The target is guanosine-3',5'-bis(diphosphate) 3'-pyrophosphohydrolase MESH1.

Target sequence: MFIITSIFLSTGVARILTAEGGISDPIVLQAALLHDTVEDTETSFEELEKEFGKAVCDIVAEVTDDKSLPKMERKRLQIEHAPHKSREAKLVKLADKLYNLRDLEKCTPQGWTETRVQEYFQWASQVVKGLRNTNENLEKELDKLFNKRNIIVES

Starting minibinder sequence: GIEEKQEAVLDKMELAKKAKKAGISLENYIPFIERLEELAKKAADLIKAVKDKKIAEKLEKDFLKAYIEIVRGETGKGLMEKFFKKYLN

All structures and binding outcomes described here are computed predictions, not measurements.

## Step 1: Four positions

What happens when the starting binder takes L26Q, K41Q, K61M and I68S?

Result: Predicted binding is greatly reduced. Originally, binder L26 rests against target S24, K41 against target F8 and I68 against target F52, while K61 has no steady partner. The variant cannot be placed reliably. Trading isoleucine for small, polar serine may uncover target F52, but the four effects cannot be separated.

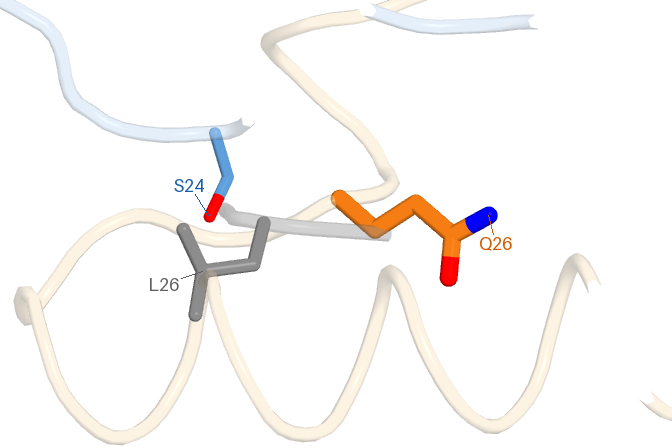
L26Q near target S24, with the old side chain gray, the new one orange and the target blue. The close-ups each come from a single predicted structure, whose polar contacts are dashed; the text follows the consensus of the predictions, so the two can differ.

## Step 2: Position 29

Does Y29Q, in the binder's second helix, make a difference?

Result: Predicted binding is essentially unchanged, so the start remains the running best. Like tyrosine, glutamine touches target S24 and L29, and it adds a hydrogen bond to the S24 backbone. An aromatic ring seems unnecessary here.

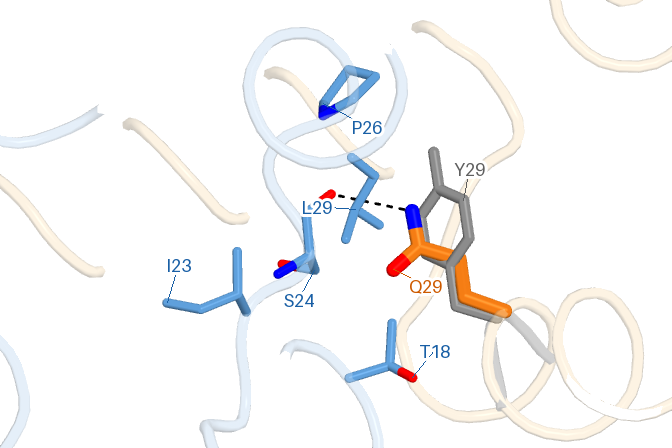
Y29Q among target T18, I23, S24, P26 and L29.

## Step 3: Position 40

How does the binder respond to A40F, farther along that helix?

Result: The mutation is predicted to impair binding severely. The alanine methyl group sits against target F8, whereas phenylalanine yields no dependable bound structure. The space probably fits a small side chain and cannot hold another ring.

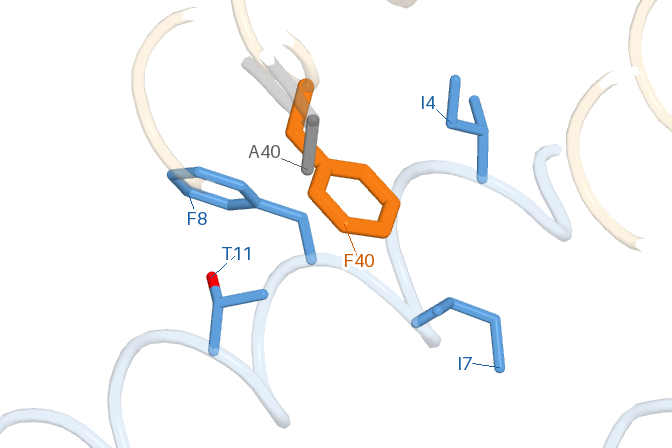
A40F beside target I4, I7, F8 and T11.

## Step 4: Position 60

What does E60M do in the binder's third helix?

Result: Predicted binding is sharply reduced. Glutamate touches target F2, I3 and I4 and hydrogen-bonds to the backbone of the latter two, where a helix begins. With methionine, the binder's placement becomes uncertain. A helix's first turn has unpaired backbone NH groups, and methionine likely fails because its side chain offers them no oxygen.

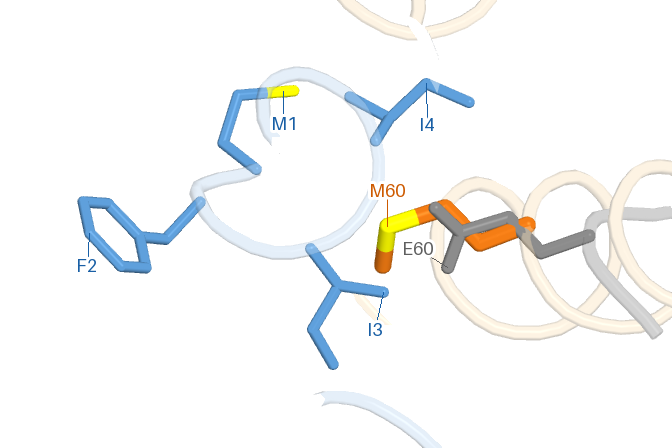
E60M beside target M1, F2, I3 and I4.

## Step 5: Position 24

What follows from I24G, in a binder loop?

Result: Predicted binding is improved, and G24 joins the running best. Neither residue touches the target steadily, so contacts do not explain the gain. Glycine may let the loop adopt a more favorable shape.

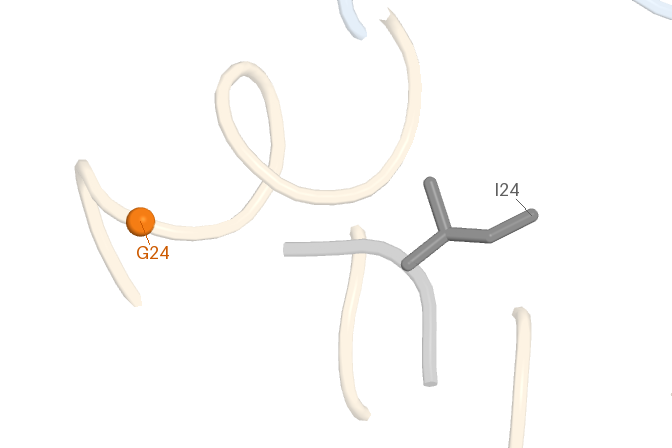
I24G, with the old binder overlaid on the new pose and no target residue close enough to draw.

## Step 6: Position 29

With G24 in place, how does Y29Q fare?

Result: Predicted binding stays about the same, and the mutation is not kept. Glutamine again preserves the contacts with target S24 and L29, this time without the backbone hydrogen bond. That bond appears to matter little.

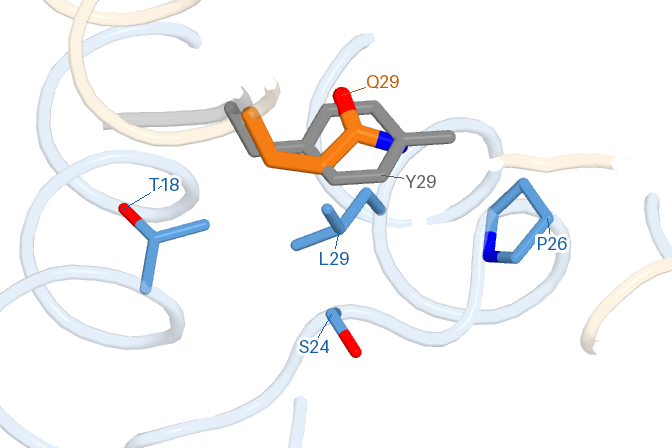
Y29Q near target T18, S24, P26 and L29.

## Step 7: Position 60

What is the effect of E60Q, which swaps an acid for an amide?

Result: Predicted binding is effectively unchanged, and the running best keeps E60. Glutamine makes the same hydrogen bonds to the backbone of target I3 and I4, while its packing shifts from I3 to F2 and I4. Alongside step 4, this suggests that accepting hydrogen bonds matters more than carrying a negative charge.

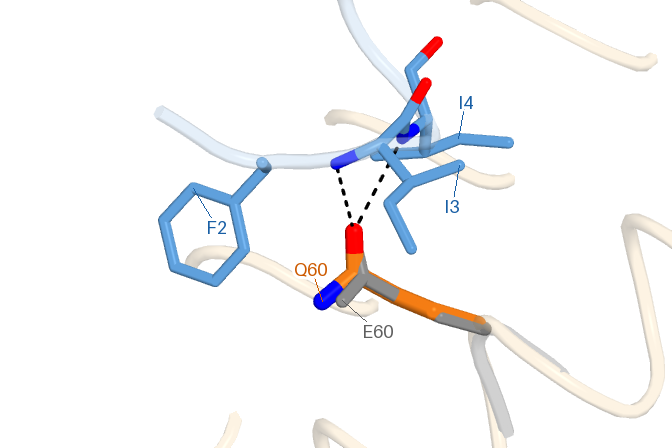
E60Q beside target F2, I3 and I4.

## Step 8: Second and fourth helices

How do Y29Q, P31A, A44K and E81K perform together?

Result: They are predicted to boost binding, and all four are carried forward. Binder A44 touches only target I4, but the longer lysine also reaches target T5 and F8. Binder Q29 keeps tyrosine's partners, and positions 31 and 81 have no steady ones. Wider packing may help, as may removing a proline from a helix, but neither is tested alone.

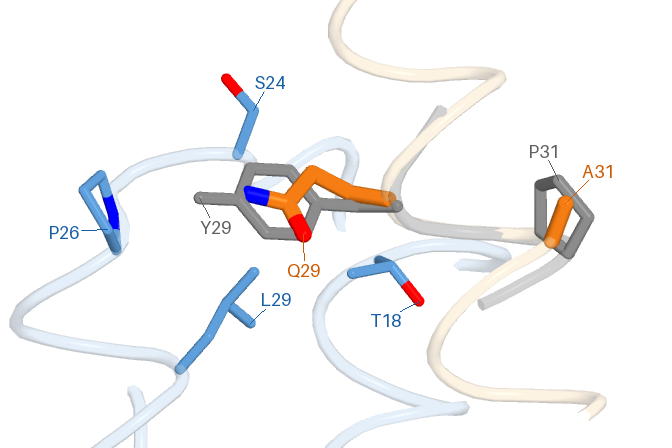
Y29Q and P31A, with target T18, S24, P26 and L29.

## Step 9: Across three helices

What comes of combining K12L, R35A, K53P and L59M?

Result: Predicted binding is improved, making this the running best. None of these positions has a steady target contact before or after. Elsewhere, binder R72 gains a hydrogen bond to the backbone of target E51, while binder A43 and K44 lose their packing with target I4 and T5, respectively. These shifts do not clearly explain the gain, which may come from the binder's own fold.

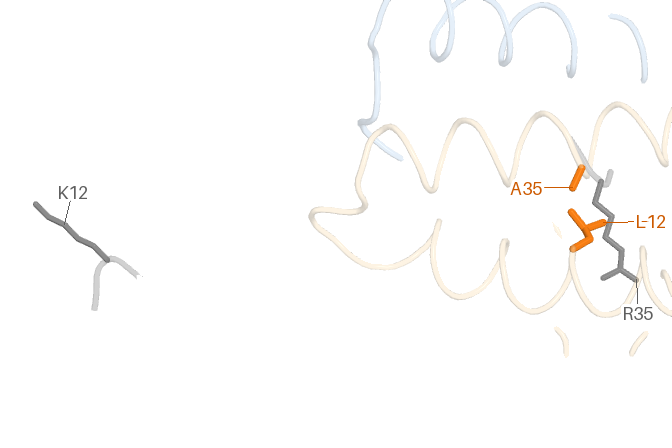
K12L and R35A, with the old binder overlaid on the new pose and no target residue in range.

## Step 10: Second and third helices

Where do Q29R, I33Q, E60R and R72F lead?

Result: The set is predicted to diminish binding greatly, and no convincing complex emerges. In the running best, binder Q29 meets target S24 and L29, I33 nestles against target A14, R15 and L33, and R72 forms a salt bridge with target E51. Phenylalanine cannot make that bridge, glutamine is less hydrophobic than isoleucine, and arginine cannot accept hydrogen bonds as binder E60 does. Any of these could contribute.

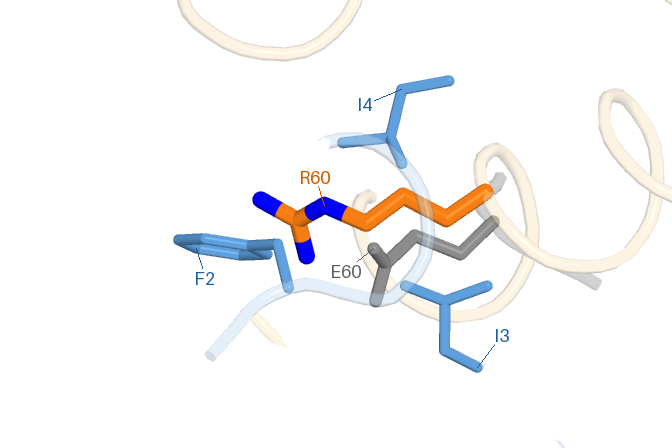
E60R near target F2, I3 and I4, with the variant overlaid on the earlier pose.

## Step 11: Related side chains

What do I33V, E37N, A43T and E60D do as a group?

Result: Predicted binding holds roughly level, and none is adopted. Binder V33 keeps target A14 and R15 but loses target L33. Binder N37 gives up the salt bridge to target R15 and the contact with F8, but hydrogen-bonds to target T11. Binder T43 packs against target I4, and D60 retains the backbone hydrogen bonds. Gains and losses may cancel.

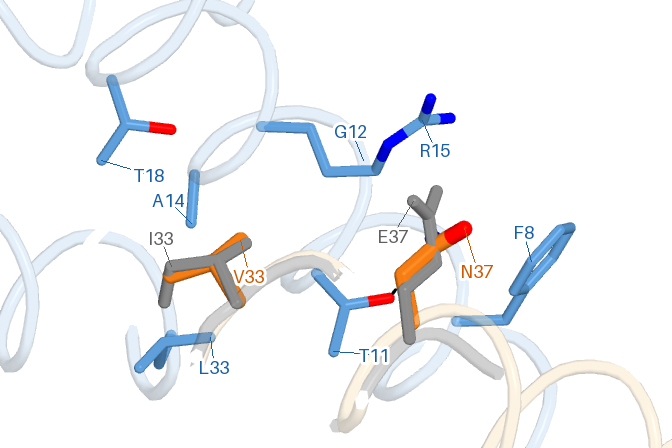
E37N and I33V near target F8, T11, A14, R15 and L33.

## Step 12: Charged side chains

How does the running best respond to I30K, E37D, L64K and V71E?

Result: Predicted binding is much reduced, leaving the new contacts uncertain. Beforehand, binder I30 covers target T18 and A19, L64 meets target I7 and T41, and V71 sits among target Q30, L33, L34 and F52. Burying charges on these largely nonpolar surfaces is probably costly. The shorter D37 may also reach target R15 less easily.

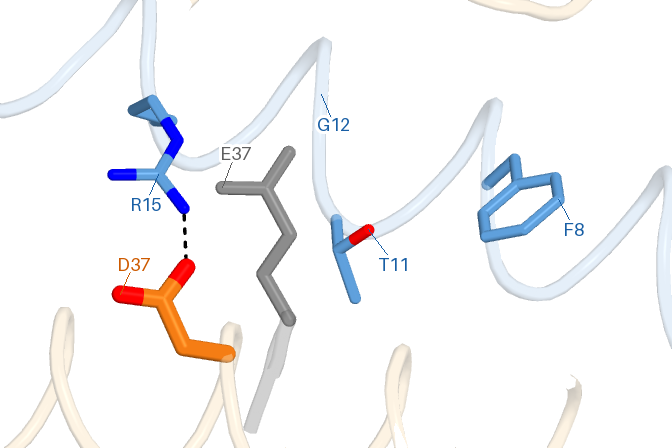
E37D beside target F8, T11, G12 and R15.

## Step 13: Aromatic exchanges

What happens with L36F, E37W, F63R and Y67H?

Result: Together they are predicted to impair binding heavily, with no trustworthy docking. Binder L36 and E37 normally lie against target T11 and its neighbors, where bigger rings may clash. Binder F63 covers target I4 and I7, while Y67 spans target I7, T11 and L33 and hydrogen-bonds to the L33 backbone. Arginine and histidine probably match that surface poorly, though no single cause is isolated.

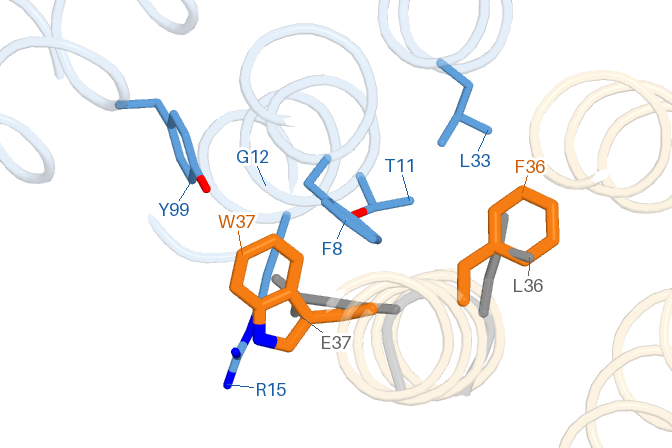
E37W and L36F with target F8, T11, G12, R15, L33 and Y99.

## Step 14: Position 43

Does A43H, in the binder's second helix, change anything?

Result: Predicted binding is reduced, so alanine stays. Both side chains only graze target I4, and the contacts leave the loss unexplained. Since threonine is tolerated within step 11's group, histidine's larger ring may be the difficulty.

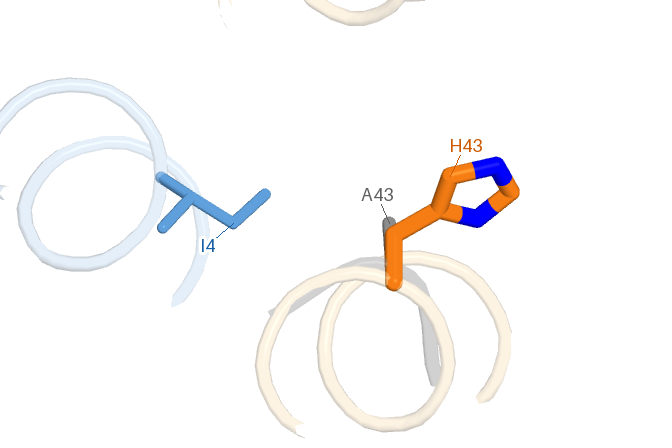
A43H near target I4.

## Step 15: Second and third helices

What is the outcome of Q29I, A56M, E60R and R72H?

Result: These mutations are predicted to diminish binding steeply, and none is kept. The variant has no reliable placement. Binder A56 only brushes target F2, but the other changes threaten Q29's hydrogen bond to target S24, E60's bonds to target I3 and I4, and R72's salt bridge to target E51. E60R, shared with step 10, is a plausible cause but is never tested alone.

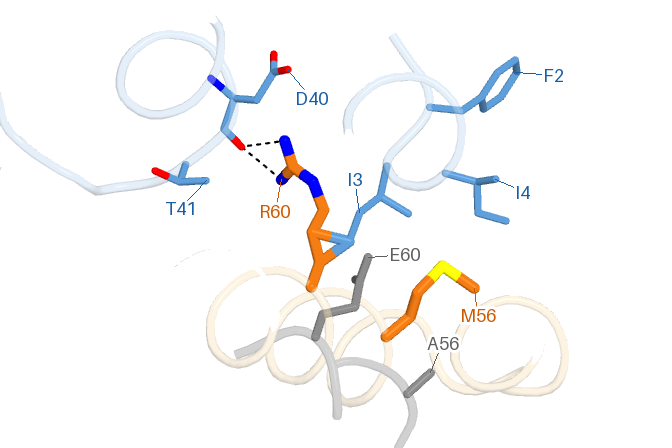
E60R and A56M near target F2, I3, I4, D40 and T41.

## The overall best

The design from step 9 is the best overall, with predicted binding greatly improved over the start. It carries K12L, I24G, Y29Q, P31A, R35A, A44K, K53P, L59M and E81K.

Final sequence: GIEEKQEAVLDLMELAKKAKKAGGSLENQIAFIEALEELAKKAKDLIKAVKDPKIAEKMEKDFLKAYIEIVRGETGKGLMKKFFKKYLN

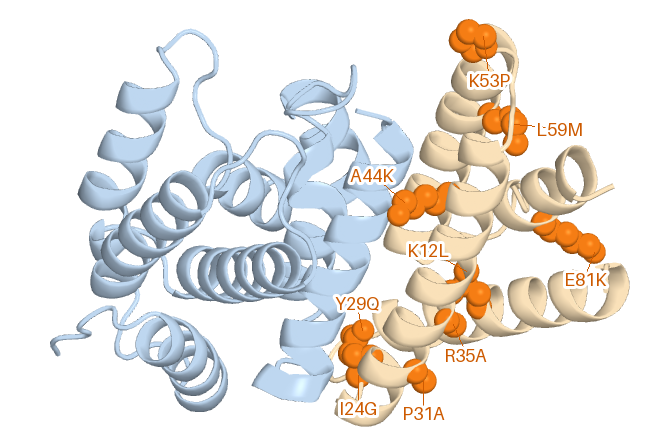
The final complex, with the target pale blue, the binder pale orange and side chains that differ from the start as orange spheres.

## What this target wants

The predictions favor a hydrophobic face on the binder's second and third helices. Binder I30, I33, L36, F63, L64, Y67, I68 and V71 cover a surface that includes target I4, I7, T11, A14, A19, L33 and F52. Near target F8, they favor small alanine at binder position 40 and accommodate a long lysine at 44.

Among polar contacts, the clearest preference is for an oxygen-bearing hydrogen-bond acceptor at binder position 60, facing the backbone of target I3 and I4. Glutamate, glutamine and, in combination, aspartate all serve. Binder E37 and R72 pair with target R15 and E51, although the former bridge appears replaceable. Position 29 accepts tyrosine or glutamine.

The predictions disfavor phenylalanine at 40, histidine at 43, methionine at 60, and combinations that put arginine at 60 or charges into the hydrophobic face. Every predicted gain includes mutations outside the contact surface, so the supporting loops and helices are worth varying while that surface is preserved.